Mutating a minibinder against the damage-inducible protein DinB

The target was the damage-inducible protein DinB from Hyphomicrobiales, or possibly one domain of it. Its binding site combined histidine-bearing helices, neighbouring strands and three loop segments.

Target sequence: MKDYFLMNAEYGRWANARLLDDCATLTDHEYHRDMNAVFGSVHATLNHLYATDTIWLHRFTGEGEPLETYEDILFEDLNDLREARAVLDERIIAFFQLLDPEDIHRELLFRTARRPSVTSRPFPVAVAHFFTHQTHHRSQIHLCLRQFGKSPRPIDIIHFHKAPATEEG

Starting 68-residue minibinder: MPGLTEQDRRIAAEAGVDFDNPKHREIYEDYLETGDIKAPEDDPNAIKVRQFLNRRRDARREARLARR

Predicted starting complex, target first:
């Protein structure tokens, strides 16, 4: 199970980098345009994706800065977001590389700002949410790129599985 | 309510969100846990909570940019 989590973390790094490269073809106006996405724009959705992953990684590790909300704009500039995303993706990979196999079956305990009681979730379920939430929002952004007339590259996990990175392993 | 400022509560009220309404509370608490709104997109309660979140984001962004 650890190897499966690590594969998804490495996929996430690859998919994020690929998608953000394609987002760099947007004009500033396109990047900020309200597309009727859940958070409105590509700009807001990318910031949400970063914030959500930061909050969950803090829950997994007990380390890092606890963010208060999922919707805040943390990076105005796309290039600043790309740099921060790359750092966050390496932290995510490092967490799963160092994951103790005995921790895979633990209950994850955490608080939300709204609830005084501790929330408990099976760790594998929380990890599944973490990765599927990423795929959900990447798909929204991918659709937005198409609506602007861009030609975003495929980001299906099977395309990563055949990537040259397996040649080094 | 922990984690809500006076401004947050004003923005929530303007968006039609009432945290004493169990439907609004449940949607917001699920969001705090997961990062997602789980109700259908056309649910009037989810629409209000989403508007609150977008307005809070915009207000905090404006305040942050004004400090520069």
């Amino acid at each position: 199970m650890k190897d499966y989590f690590l594969m998804n973390a490495e996929y996430g790094r690859w998919a994020n980098a690929r998608l953000l490269d394609d987002c760099a073809t947007l004009t500033d106006h396109e990047y900020h345009r309200d597309m009727n996405a859940v958070f409105g724009s590509v700009h807001a959705t990318l910031n949400h994706l970063y914030a959500t992953d930061t909050i969950w990684l803090h829950r997994f590790t007990g380390e890092g800065e606890p963010l208060e909300t999922y919707e805040d704009i943390l990076f105005e500039d796309l290039n600043d977001l790309r740099e921060a995303r790359a750092v966050l993706d390496e932290r995510i990979i490092a967490f799963f590389q160092l994951l103790d196999p005995e921790d895979i079956h633990r209950e994850l305990l955490f608080r939300t700002a709204r609830r005084p009681s501790v929330t408990s979730r099976p760790f594998p379920v929380a990890v599944a949410h973490f990765f599927t939430h990423q795929t959900h929002h990447r798909s929204q952004i991918h659709l937005c790129l198409r609506q602007f007339g861009k030609s975003p590259r495929p980001i299906d996990i099977i395309h990563f599985h055949k990537a040259p990175a397996t040649e080094e392993g | 309510m922990p984690g809500l400022t006076e401004q947050d509560r004003r923005i929530a009220a303007e968006a039609g969100v009432d945290f004493d309404n169990p439907k609004h509370r449940e949607i917001y608490e699920d969001y705090l846990e997961t990062g997602d709104i789980k109700a259908p997109e056309d649910d009037p309660n989810a629409i209000k909570v989403r508007q609150f979140l977008n307005r809070r984001r915009d207000a905090r962004r404006e305040a942050r940019l004004a400090r520069r």

The binder's second helix and the loop after it lay against the target's Phe39, His48, Tyr70 and Arg114, while its arginine-rich third helix ran along the acidic target loop from Glu71 to Glu76. All structures and binding effects here were computed, not measured. Each round mutated the binder and compared the result with the incumbent, the best design so far.

Round 1 tried p.Arg50Phe in the third helix, where the arginine rested against the target's Val38. The result was a predicted loss. Phenylalanine still reached Val38, but contacts shifted elsewhere: despite some additions, binder Arg57 and Arg61 left the target's Ile73, and binder Tyr31 lost its hydrogen bond to the target's Glu71 backbone. The ring may have disturbed how the helix sat.

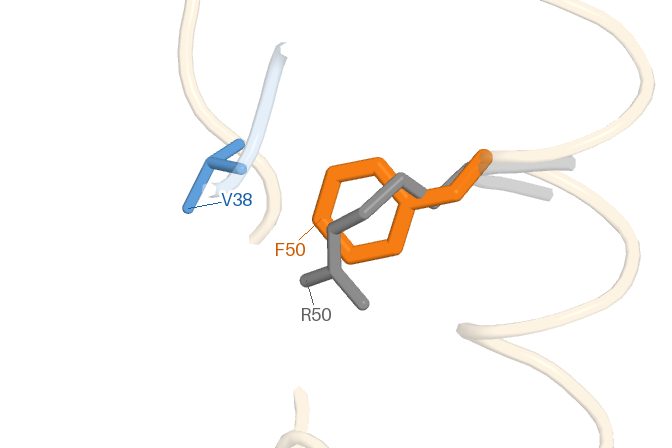
The p.Arg50Phe site beside target Val38, with the old side chain gray, the new one orange and target residues blue. Dashes in these pictures mark polar contacts in a single prediction; the text goes by what most predictions agree on, which may be fewer bonds.

Round 2 combined p.Pro2Arg + p.Glu33Phe + p.Arg61Gln. Pro2 had grazed the target's Ala113 and Arg114. Glu33 had paired with target Arg121, lain against Phe110 and bonded through its backbone to Arg59 and Tyr70, while Arg61 had met target Ile73 and Glu76. A large predicted loss followed, with no reliable binding pose. Removing salt bridges at both Glu33 and Arg61 was a plausible cause, though no single mutation could be blamed.

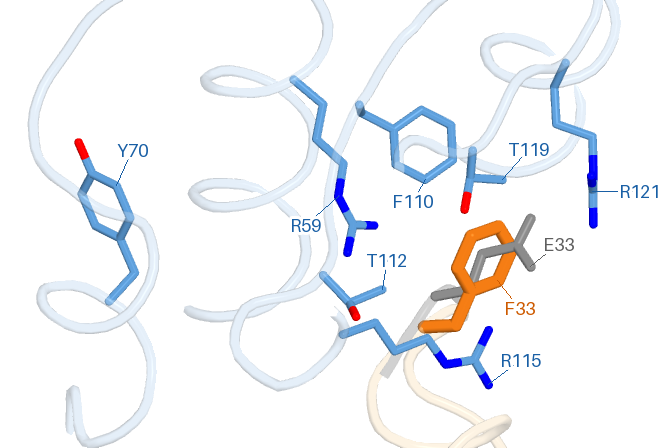
The p.Glu33Phe site, with target residues including Arg59, Tyr70, Phe110 and Arg121.

Round 3 paired p.Leu32Ala + p.Arg55Leu. Leu32 had leaned on the target's Arg114 and made backbone hydrogen bonds to its Arg59 and Tyr70; Arg55 had no lasting partner. Predicted binding was essentially unchanged. Ala32 gave up the Arg114 contact but kept the backbone bonds, and Leu55 stayed unengaged, suggesting that position 32 mattered mainly for its main chain.

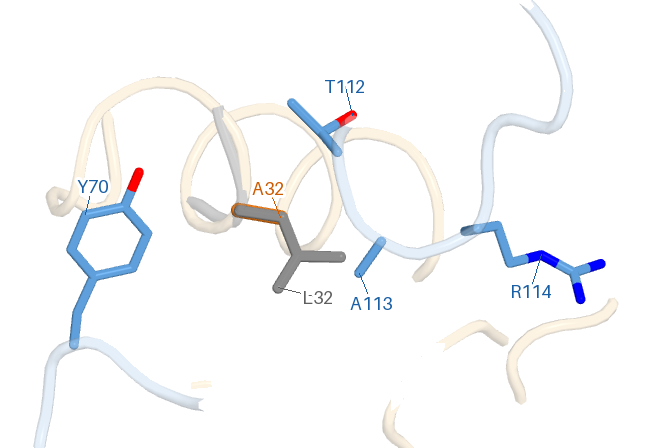
The p.Leu32Ala site with target Tyr70, Thr112, Ala113 and Arg114.

Round 4 made p.Tyr31Phe + p.Thr34Ser in the second helix. Tyr31 had nestled against the target's Phe39 and Tyr70 and hydrogen-bonded to both the side chain and backbone of its Glu71. Thr34 had packed against target His129 and bonded to it through the backbone. The pair gave a predicted loss. Phe31 kept the aromatic packing but had no hydroxyl for Glu71, while Ser34, a methyl group shorter, kept only the backbone bond. Either omission could have been responsible.

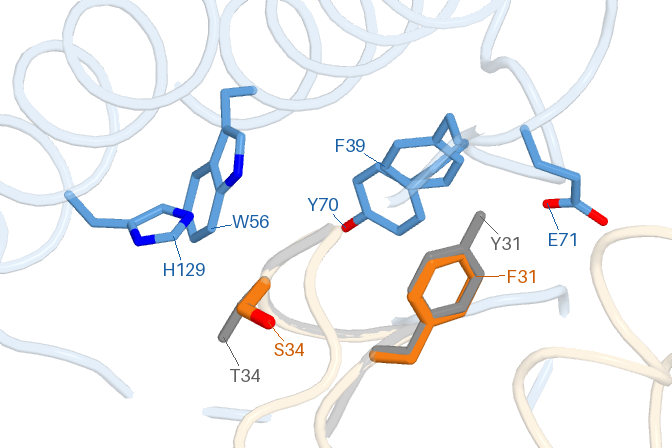
The p.Tyr31Phe + p.Thr34Ser sites with target Phe39, Trp56, Tyr70, Glu71 and His129.

Round 5 introduced p.Glu29Pro + p.Tyr31Thr + p.Arg50Tyr, replacing residues that had engaged the target's Arg115, its Phe39, Tyr70 and Glu71, and its Val38, respectively. The predicted loss was large, and no dependable pose emerged. Proline could have distorted the second helix and threonine was probably too short to replace tyrosine, but the effects were inseparable.

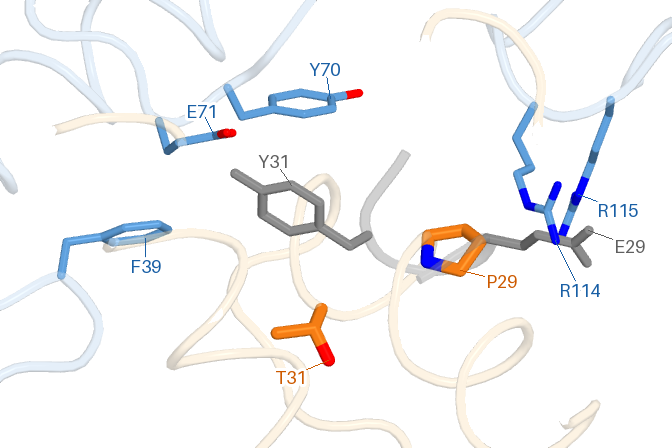
The p.Glu29Pro + p.Tyr31Thr variant laid onto the earlier pose, with target Phe39, Tyr70, Glu71, Arg114 and Arg115.

Round 6 tested p.Pro2Glu + p.Leu32Ala + p.Glu41Asn. Pro2 had only skimmed the target's Ala113 and Arg114, and Glu41 its Val38; Leu32 had touched target Arg114, Arg59 and Tyr70. This brought a predicted gain and became the incumbent. Glu2 formed a salt bridge with target Arg115 and lay against Pro116. Ala32 kept its backbone bond to target Tyr70, Asn41 remained marginal, and binder Arg60 picked up target Glu68. An acid beside a basic loop made chemical sense, although this round did not isolate it.

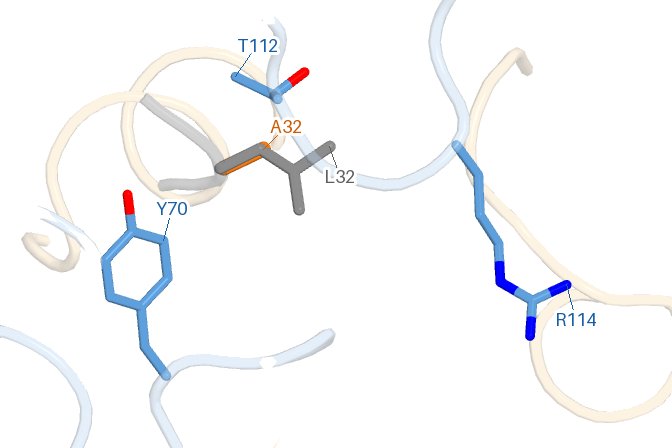
The p.Leu32Ala site with target Tyr70, Thr112 and Arg114.

In round 7, p.Gln51Arg changed a third-helix residue with no persistent target contact. The prediction stayed level. Arginine found no partner either, so the added charge presumably sat too far away to matter.

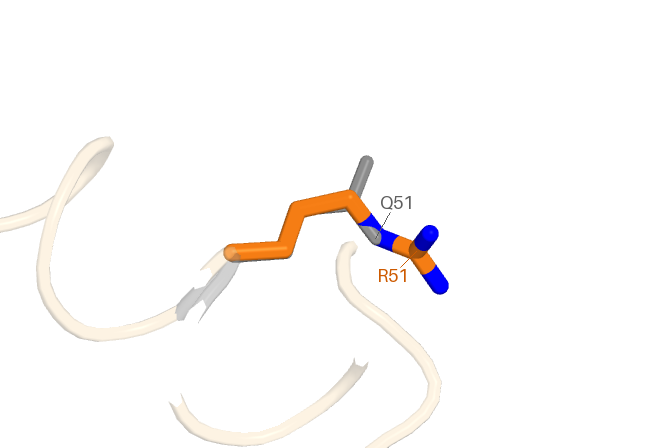
The p.Gln51Arg site, with no target residue near enough to draw.

Round 8 changed only the tyrosine that met the target's Phe39, Tyr70 and Glu71, with p.Tyr31Met. It produced a large predicted loss. Methionine retained Phe39 but neither Tyr70 nor Glu71, and binder Arg56 and Arg60 slipped off target Thr69. Hydrophobic bulk alone seemed insufficient here: tyrosine offered both a flat ring and a hydrogen-bonding tip.

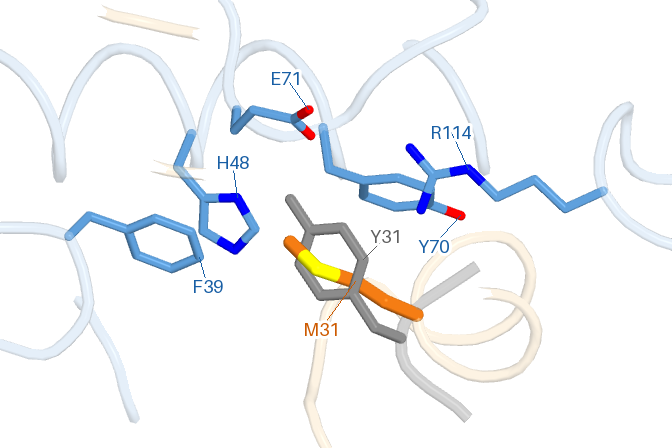
The p.Tyr31Met site, with target residues including Phe39, Tyr70 and Glu71.

Round 9 reversed a charge with p.Glu2Arg, where the glutamate had paired with the target's Arg115 and touched its Pro116. A predicted loss resulted. Arg2 kept the Pro116 contact without the salt bridge, which suggested that this arginine-bearing loop preferred an acidic neighbour.

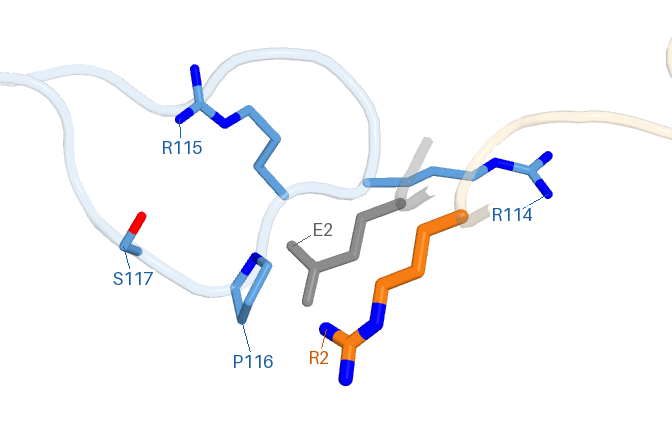
The p.Glu2Arg site with target Arg114, Arg115, Pro116 and Ser117.

Round 10 brought together p.Arg50Tyr + p.Arg57Glu. Arg50 had contacted the target's Val38, while Arg57 had hydrogen-bonded to the target's Phe39 backbone and lain along Glu71 and Ile73. The variant suffered a large predicted loss and could not be placed with confidence. Glu57 would probably have been repelled by the acidic loop, but a ring at position 50 had already fared poorly alone, so both may have contributed.

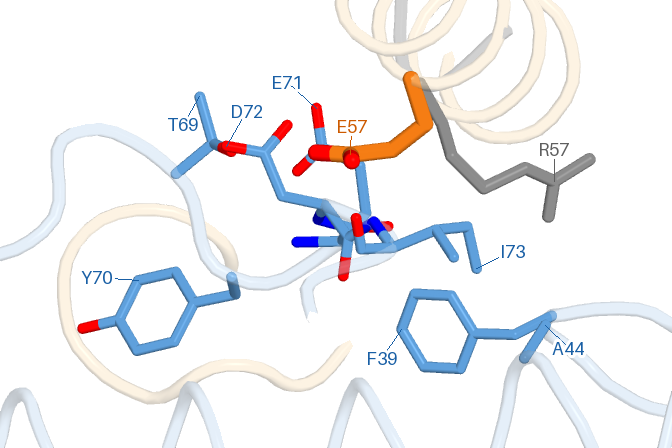
The p.Arg57Glu variant laid onto the earlier pose, with target residues including Phe39, Glu71, Asp72 and Ile73.

Round 11 tried p.Asn54Leu, at a third-helix position that had just brushed the target's Val38 and Phe39. A predicted gain made this the new incumbent. Leucine packed against Phe39, and binder Arg50 now hydrogen-bonded to the backbone of target Ala37 and Val38. A nonpolar side chain probably suited this greasy patch better than an amide, and may have settled the helix against the loop.

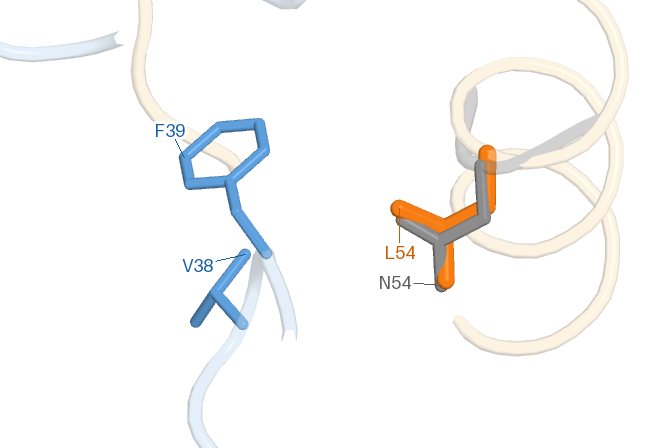
The p.Asn54Leu site with target Val38 and Phe39.

Round 12 made p.Asp8Glu + p.Lys38Leu, in the first helix and a loop, respectively; neither old residue had held a target contact. The outcome was a predicted gain, and both mutations were carried forward. Glu8 formed a salt bridge with target Arg114, plausibly thanks to its extra methylene, while Leu38 remained unengaged. The backbones of binder Gly3 and Thr34 also bonded to target Arg114 and Trp56, respectively, although binder Arg56 now sat near the like-charged Arg114. Neither mutation was tested alone.

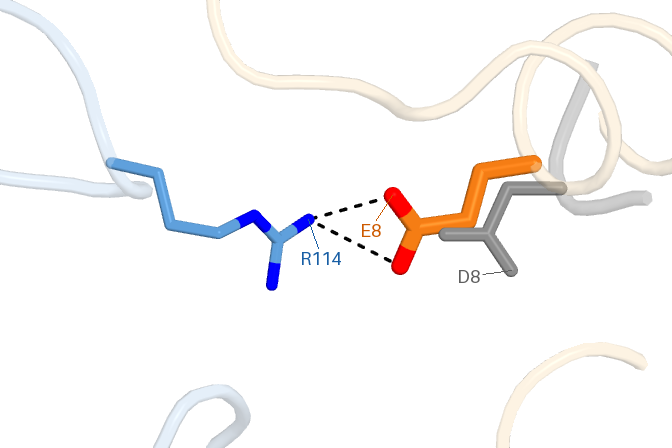
The p.Asp8Glu site with target Arg114.

Round 13 tested p.Arg64Lys, where arginine had paired with the target's Asp72 and bonded to its Ile73 backbone. Neither a predicted gain nor a loss emerged. Lysine traded those contacts for a hydrogen bond to the target's Leu74 backbone, so the end of the helix appeared to accept either basic residue.

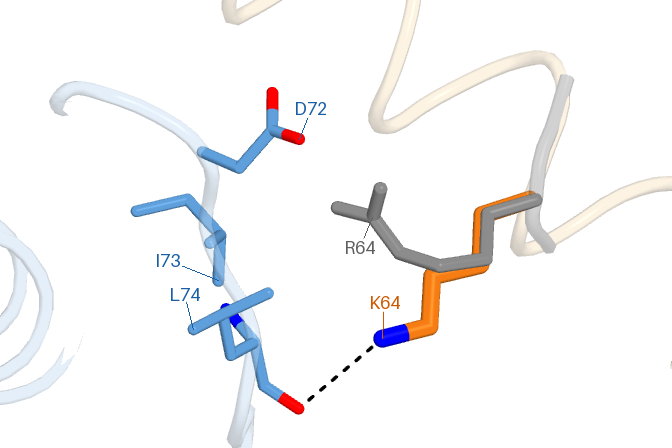
The p.Arg64Lys site with target Asp72, Ile73 and Leu74.

Round 14 applied p.Tyr31Glu + p.Glu33Lys. Tyr31 had engaged the target's Phe39, Tyr70 and Glu71, and Glu33 its Arg59, Tyr70, Phe110 and Arg121. The predicted loss was large, leaving no credible pose. In the earlier arrangement, Glu31 would have faced target Glu71 and Lys33 target Arg121, so like-charge repulsion probably compounded the removal of the ring.

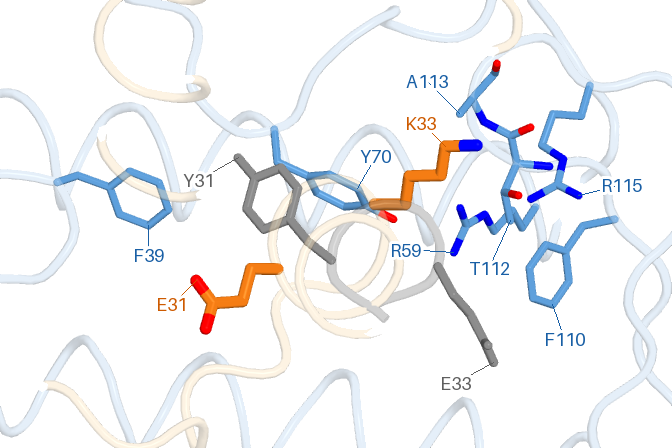
The p.Tyr31Glu + p.Glu33Lys variant laid onto the earlier pose, with target residues including Phe39, Arg59, Tyr70 and Phe110.

Round 15 combined p.Glu29Trp + p.Ala32Thr. Glu29 had formed a salt bridge with the target's Arg115, and Ala32 backbone bonds to its Arg59 and Tyr70. Predicted binding held about steady, so the incumbent stayed. Trp29 spread across target Ala113 to Arg115, and Thr32 kept the backbone bonds while adding Ala113. Binder Glu2 and Glu26 paired with the loop's arginines, but Gly3 and Glu8 let go of target Arg114. One set of contacts apparently substituted for another.

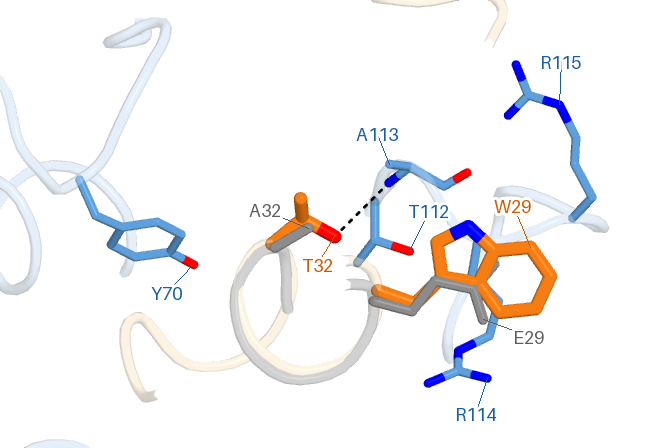
The p.Glu29Trp + p.Ala32Thr sites with target Tyr70 and Thr112 through Arg115.

Round 16 made p.Arg61Pro, where arginine had rested on the target's Ile73 and paired with its Glu76. This registered as a predicted loss. Proline made no stable contact, and binder Arg56 and Arg60 lost target Thr69 and Glu68, respectively. Besides removing a charge, it may have bent the third helix.

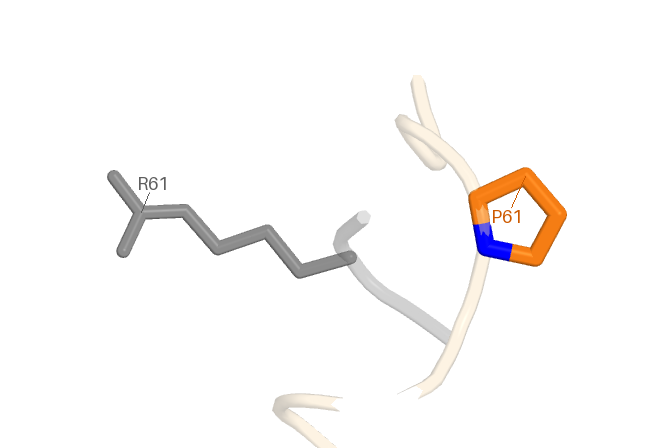
The p.Arg61Pro site, with the old binder laid onto the new pose and no target residue near enough to draw.

The best design overall came from round 12 and carried p.Pro2Glu + p.Asp8Glu + p.Leu32Ala + p.Lys38Leu + p.Glu41Asn + p.Asn54Leu. It showed a large predicted gain over the start, with a confidently modelled interface.

Final sequence: MEGLTEQERRIAAEAGVDFDNPKHREIYEDYAETGDILAPNDDPNAIKVRQFLLRRRDARREARLARR

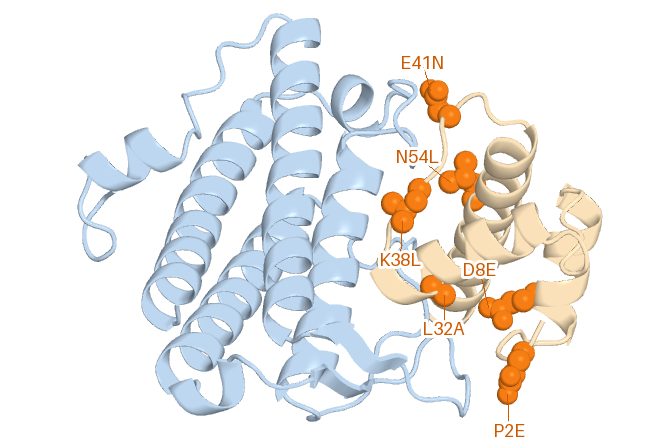
The whole final complex, with the target pale blue, the binder pale orange and side chains differing from the start as orange spheres.

The predictions favored a binder centred on Tyr31, its ring against the target's Phe39 and Tyr70 and its hydroxyl at Glu71, with nonpolar Leu54 also covering Phe39. Binder positions 32 to 35 supplied backbone hydrogen bonds, and position 32 tolerated smaller side chains. The target's basic patch suited acids, with binder Glu8, Glu29 and Glu33 facing Arg114, Arg115 and Arg121. Binder position 2 also preferred glutamate to arginine, although its salt bridge was absent from the final model. The target's acidic loop suited binder arginines at 56, 57, 60 and 61, and either arginine or lysine at 64.

The predictions disfavored replacing binder Tyr31, putting an aromatic ring at 50, introducing proline into the contacting helices and reversing charges that faced a partner, though several of these warnings rested on combined mutations. Above all, they favored matching each target loop's charge with its opposite while keeping the tyrosine and leucine against Phe39.